Student: The target is a DUF4268 domain-containing protein from unclassified Boseongicola.

Target sequence: MDIDFDEAVATWLVADGQTLIAPQYPLRIGEDPAAKGPVKWPDILAVRPRDKHIFLCEVTWDKNWKKFGDKIADYREHLDNTRANLNHWLGIGDKEWEISVWYFVPEHPHVAKIRSMRPDDELGLCVTALETITPWNYTWGFRG

Starting minibinder: DAEAEARRVFERLVAFQLEQYREARADPSGSSREIRRKRYYLRILLEAIERGFFDDFLALIRQ

Modelled complex:
């Protein structure tokens, strides 16, 4: 079965009519937002303007728990720079936008494991089971 | 204001997706799968607009 889970997640995200997506968006983490500095590559950048929330989406079924925690910690470490860069490149003047990491992973055992990795109040952590977004025969239809 | 900010963010994300598609289509070494993927991502954003998410952005896309 050749399922493109990144496409399925992107489609699911947009389906609420409130969320915009930018797969392969270069997430800049440099100190100077006007410069093209170092970048990170979330699987999908998702933006929900109505509640001023930005999601750094990761779609995976890898069982390397250290890698998941390390990635969250790395996003947290660069959060201030990430926010400044996103404000600059997306044209956000209000610093009240929330940023969360959003994992799309298999229900078992991933969901509980990743929820236990919550960093702090400054970086959100969201987890959605791939099973809830992948009954494609029902929700997404078939795509050519 | 908040509405103007949301429209600006939307415009920049759609512009990014459009540029990704244009770059993939213009790349002589690019694959048809990459072109199809970039077109799909642009299409799902355009369909969200057509369902009324940000009606004003249709004008920006069509210039």
């Amino acid at each position: 079965m050749d399922i493109d889970f990144d496409e399925a997640v992107a489609t699911w995200l947009v389906a609420d009519g409130q969320t915009l997506i930018a797969p392969q968006y270069p997430l800049r983490i440099g100190e100077d937002p006007a410069a093209k500095g170092p970048v990170k590559w979330p699987d999908i950048l998702a933006v929900r303007p109505r509640d001023k929330h930005i999601f750094l989406c990761e779609v995976t079924w890898d069982k390397n728990w250290k890698k998941f925690g390390d990635k969250i910690a790395d996003y947290r470490e660069h959060l201030d720079n990430t926010r400044a860069n996103l404000n600059h490149w997306l044209g956000i003047g209000d610093k009240e936008w929330e940023i969360s990491v959003w994992y799309f992973v298999p229900e078992h055992p991933h969901v509980a494991k990743i929820r236990s990795m919550r960093p702090d109040d400054e970086l959100g952590l969201c987890v959605t089971a791939l099973e809830t977004i992948t009954p494609w025969n029902y929700t997404w239809g078939f795509r050519g | 204001d908040a509405e103007a900010e949301a429209r600006r963010v939307f415009e920049r994300l759609v512009a990014f997706q459009l540029e990704q598609y244009r770059e993939a289509r213009a790349d002589p070494s690019g694959s048809s799968r990459e072109i199809r993927r970039k077109r799909y991502y642009l299409r799902i954003l355009l369909e969200a607009i057509e369902r009324g998410f940000f009606d004003d952005f249709l004008a920006l896309i069509r210039q």

Tutor: All structures and outcomes here are computed predictions, with no experiment to confirm them.

Student: What does K38G+Y40D do? Binder K38 hydrogen-bonds to target Q24, while binder Y40 rests against target E7 and hydrogen-bonds to T11.

Tutor: It gives a predicted loss, with no reliable bound pose. Glycine may loosen the binder's second helix as well as removing a hydrogen bond, and aspartate would face the acidic target E7.

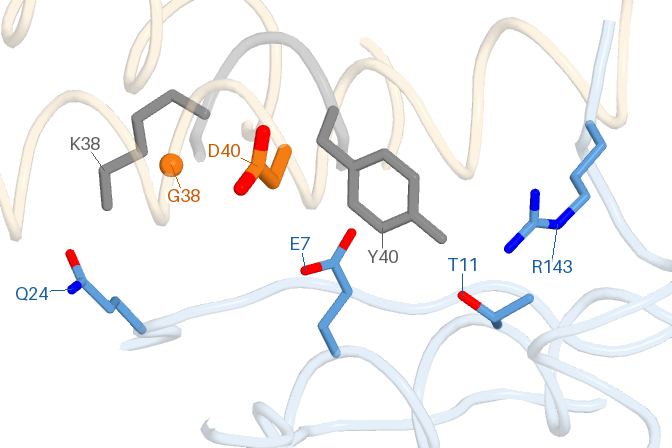
K38G+Y40D is shown with old side chains in gray, new ones in orange, and target E7, T11, Q24 and R143 in blue. Dashes in these pictures mark polar contacts in a single prediction; the discussion ignores those that don't recur across predictions.

Student: And Q17R+P28G? Binder Q17 hydrogen-bonds to the backbone of target I21, and P28, in a binder loop, has no lasting contact.

Tutor: A large predicted loss follows, and the binder's placement is uncertain. Arginine may fit poorly against that target strand, though a more flexible loop could also contribute.

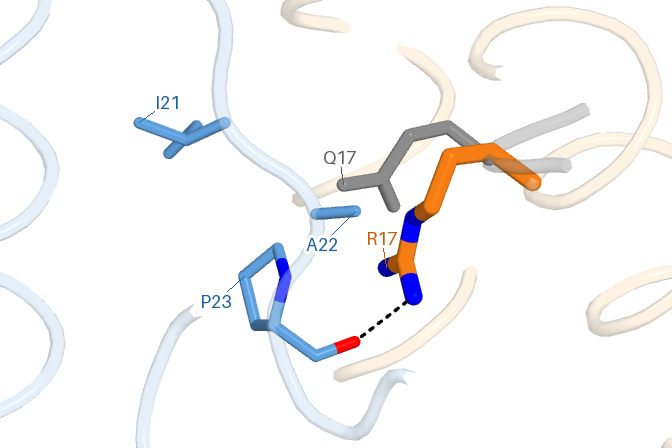
Q17R is shown with target I21, A22 and P23.

Student: Y40E+F53K replaces the tyrosine beside target E7 and T11, and a third-helix phenylalanine lying on target G17, Q18 and L20. What happens?

Tutor: The prediction is essentially unchanged, so the starting design stays. Binder E40 touches target E7 despite their like charges, and binder K53 meets target F142. Binder R37 loses its salt bridge to target E7, but new contacts may compensate: binder F54 reaches target G17 and T19, and binder D56 pairs with target R50.

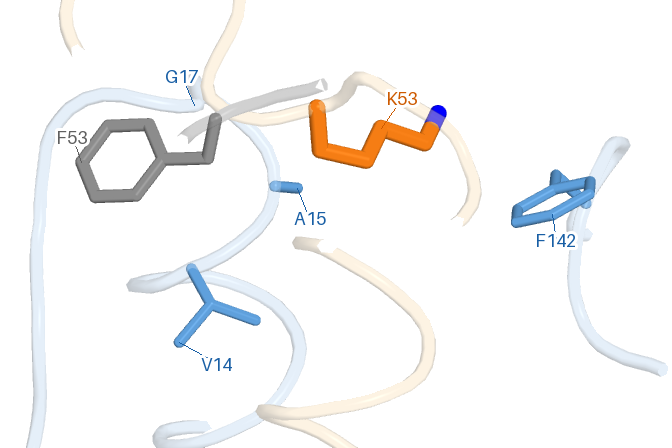
F53K is shown near target V14, A15, G17 and F142, with the old binder laid onto the new pose.

Student: What about F10D+F53T, where both original rings touch target L20?

Tutor: That is a predicted loss, without a dependable pose. Smaller, more polar side chains probably cover this leucine poorly, and burying aspartate is costly.

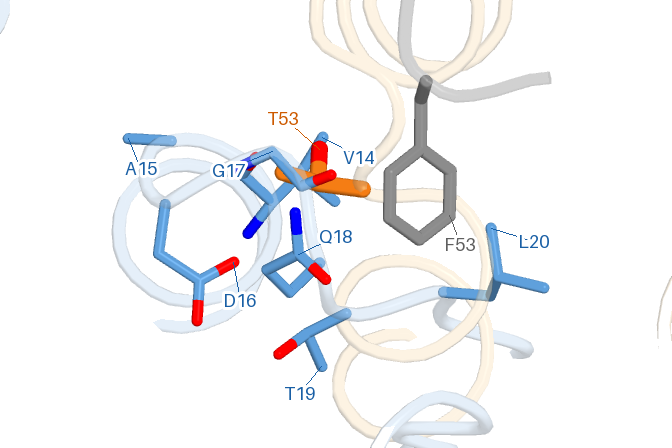
F53T is shown by target residues V14 through L20, with the variant laid onto the earlier pose.

Student: Binder R37 forms salt bridges with target D4 and E7, and binder Y41 lies against target E7, A10 and P23. How does R37Y+Y41L fare?

Tutor: It comes out as a predicted loss, and its contacts are unresolved. Removing a positive charge beside the acidic patch could be responsible, as could losing the broad ring at 41.

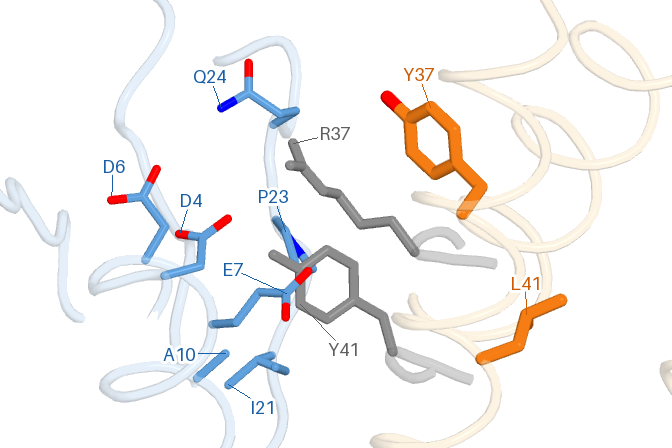
R37Y+Y41L is shown with target D4, E7, A10 and P23.

Student: How about E5Y+R12E? Binder E5 touches target I92 and W97, hydrogen-bonding to W97 and the G93 backbone. Binder R12 touches target L90 and hydrogen-bonds to the H88 and W89 backbones.

Tutor: The pair brings a predicted loss and no trustworthy pose. Disturbing both sets of first-helix hydrogen bonds may matter, but neither mutation can be blamed individually.

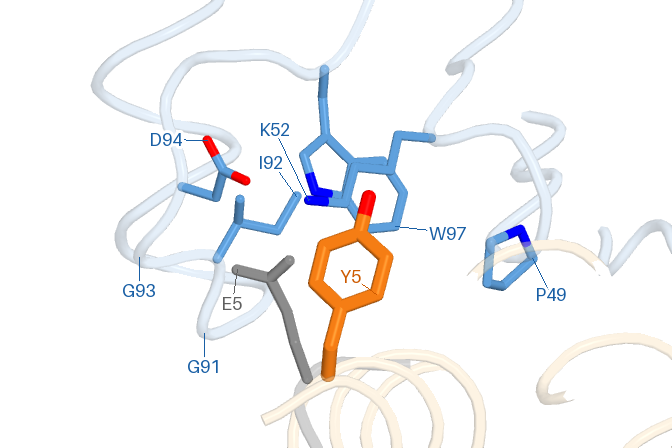
E5Y is shown near target I92, G93 and W97, with the variant laid onto the earlier pose.

Student: Q17K+A48V changes the glutamine bonded to the target I21 backbone, plus an alanine that only grazes target V14. What is the result?

Tutor: It is a large predicted loss, with the pose unsettled. Together with Q17R, this suggests that long, positive side chains suit position 17 poorly, although each comes with another mutation.

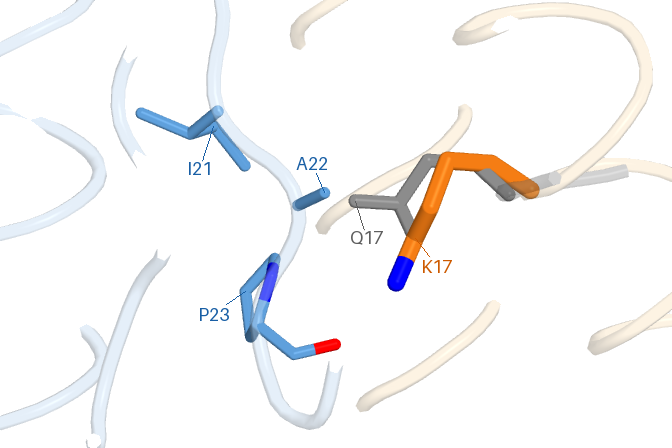
Q17K is shown beside target I21, A22 and P23, with the variant laid onto the earlier pose.

Student: And L13Y+K38Y? Binder L13 sits among target L20, V47 and L90, and binder K38 has that hydrogen bond to target Q24.

Tutor: The predicted loss is large, and no clear arrangement emerges. Tyrosine at 13 might bury an unpaired hydroxyl in a hydrophobic pocket, or the lysine at 38 might be missed.

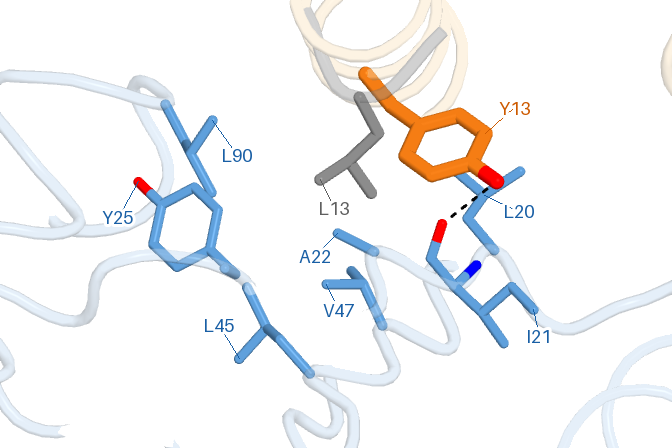
L13Y is shown among target L20, Y25, L45, V47 and L90.

Student: Binder F16 spreads over target A22, Q24, Y25 and P26, while binder R36 has no consistent partner. What does F16I+R36F do?

Tutor: It produces a large predicted loss, leaving the binder without a convincing placement. Branched isoleucine probably cannot cover the surface that a flat ring does, though R36F may share the cost.

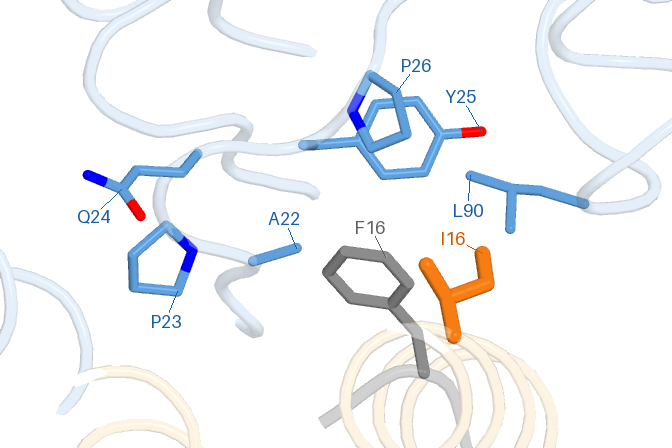
F16I is shown with target A22, Q24, Y25 and P26.

Student: What of R12E+Y41E, replacing the arginine at target H88, W89 and L90 and the tyrosine on target E7, A10 and P23?

Tutor: Here too the predicted loss is large, with no contacts to trust. Glutamate at 41 gives up ring packing and would bring negative charge near target E7, a plausible cause that this pair doesn't isolate.

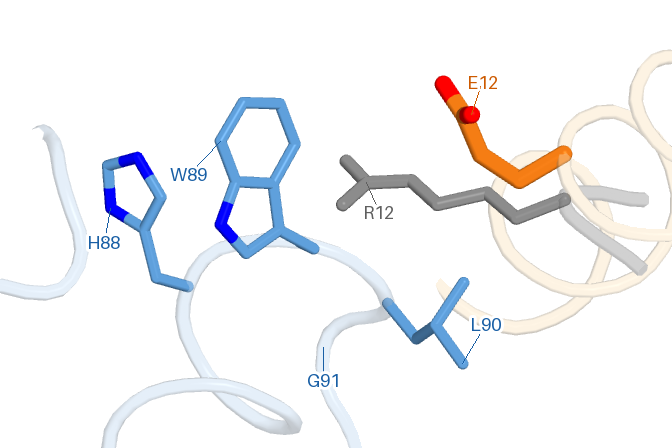
R12E is shown with target H88, W89, L90 and G91.

Student: R12S+R37Y replaces that same arginine and the one bridging to target D4 and E7. How does it compare?

Tutor: It registers a large predicted loss and an uncertain pose. Both variants containing R37Y lose ground, which hints that the acidic patch prefers a positive partner.

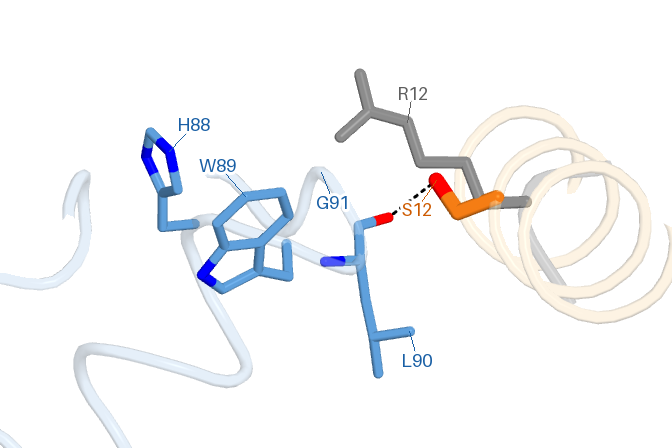
R12S is shown beside target H88, W89, L90 and G91.

Student: And R12Y+L13N? Both original residues touch target L90, with the leucine also reaching target L20 and V47.

Tutor: The outcome is a large predicted loss, so the start remains the best design so far. There is no reliable pose, but a small polar amide at 13 seems a poor match for those hydrophobic neighbors.

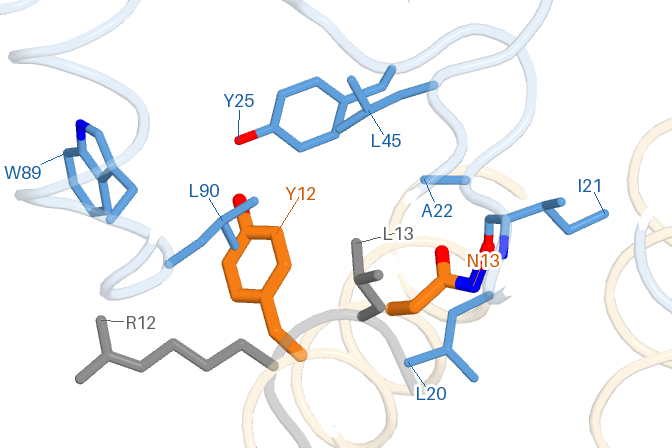
R12Y+L13N is shown with target L20, Y25, W89 and L90.

Student: What happens with Y40E+L45M? The tyrosine contacts target E7 and T11, and binder L45 leans on target L20 and I21.

Tutor: The prediction stays about level, and neither mutation is kept. Methionine retains the leucine's contacts. Binder E40 again touches the like-charged target E7, which loses its salt bridge with binder R37. Two neutral results with Y40E suggest that this tyrosine is replaceable.

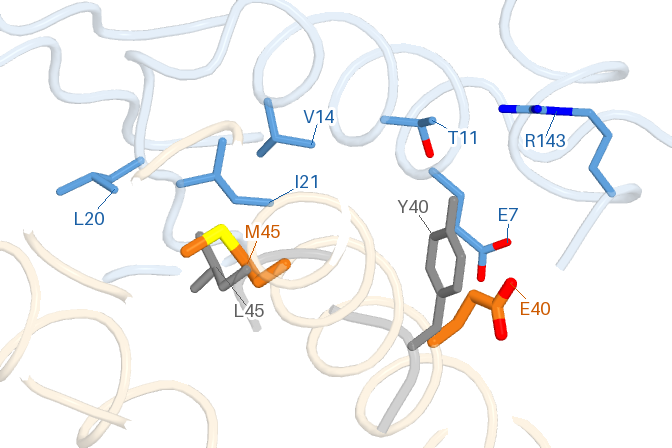
Y40E+L45M is shown with target E7, T11, L20 and I21.

Student: E5N+L13F changes the glutamate at target I92, G93 and W97, and the leucine among target L20, V47 and L90. What follows?

Tutor: A predicted gain, making this the best design so far. Binder F13 contacts target L20, I21, A22, Y25, L45 and V47, while binder N5 touches target W97. Binder R8, R12 and Q17 each lose a hydrogen bond to the target backbone. Filling the pocket with a ring that lacks tyrosine's hydroxyl may outweigh that, though E5N could also help.

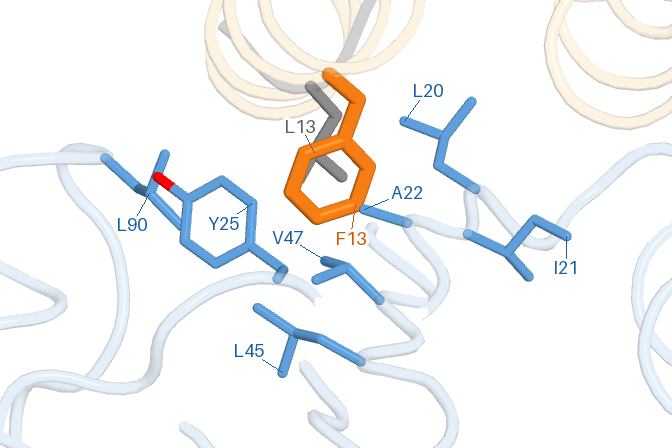
L13F is shown among target L20, I21, A22, Y25, L45 and V47.

Student: In that design, binder R12 rests on target L90, and binder L45 only brushes target I21. What does adding R12E+L45T do?

Tutor: It yields a large predicted gain, and both mutations carry forward. Binder E12 hydrogen-bonds to target Y25 and lies against Y25 and L90, while binder T45 just skims target L20 and I21. Binder Q17 regains its bond to target I21, binder R51 bonds to the target G17 backbone, and binder F57 meets target V47, although binder I44 leaves target A10.

Glutamate is a good acceptor for a tyrosine hydroxyl, which may help. Yet R12E also appears in two losing variants, so any benefit may depend on its companions, such as F13 or T45.

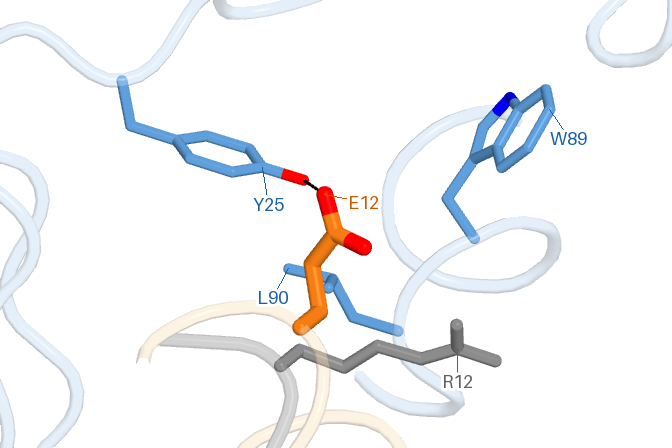
R12E is shown with target Y25, W89 and L90.

Student: From there, what about R33Y+L60N? Binder R33 forms a salt bridge with target D4, and binder L60 sits against target P49 and R50.

Tutor: That causes a large predicted loss and is not kept. Binder Y33 makes a hydrogen bond to target D4 in place of the salt bridge, and binder N60 has no stable contact. Elsewhere, binder N5 shifts from target G91 to I92 and W97, and binder V9 and R51 lose contacts. Losing the charge pair, the third-helix packing or both is the likely cause.

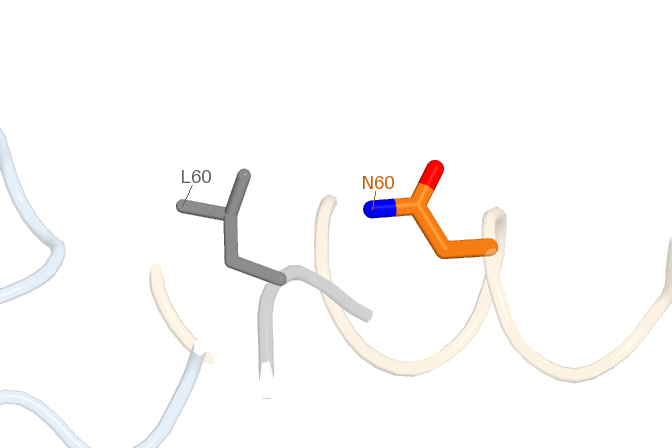
L60N is shown with the old binder laid onto the new pose and no target residue near enough to draw.

Student: Which design is best overall?

Tutor: The one carrying E5N+R12E+L13F+L45T, a large predicted gain over the start, with a confidently modelled interface.

Final sequence: DAEANARRVFEEFVAFQLEQYREARADPSGSSREIRRKRYYLRITLEAIERGFFDDFLALIRQ

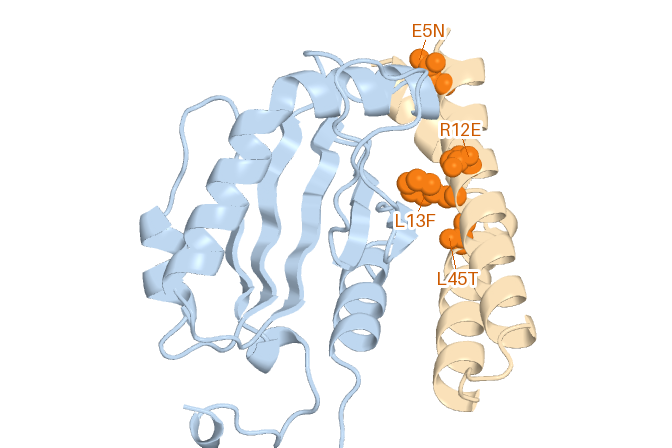
The final complex is shown with the target pale blue, the binder pale orange and the mutated side chains as orange spheres.

Student: So what does this target want from a binder?

Tutor: The predictions favor a nonpolar, aromatic center on the first helix: binder F13 in the pocket around target L20, Y25 and V47, and binder F16 over target Q24 to P26. Beside it they favor hydrogen-bonding side chains, with binder E12 meeting target Y25 and binder Q17 meeting the target I21 backbone.

On the second helix, they favor positive R33 and R37 near target D4, K38 at target Q24, and a ring at 41 against target E7 and P23. On the third, hydrophobic F53, F57 and L60 cover the surface around target L20 and P49. Binder positions 40 and 45 look more tolerant.

The predictions disfavor variants with polar groups at 13, positive charge at 17, no ring at 16 or 41, or tyrosine replacing the arginines that face the acidic patch. Making 10 or 60 polar also accompanies losses. Because every variant pairs two mutations, each preference for a single position remains an inference.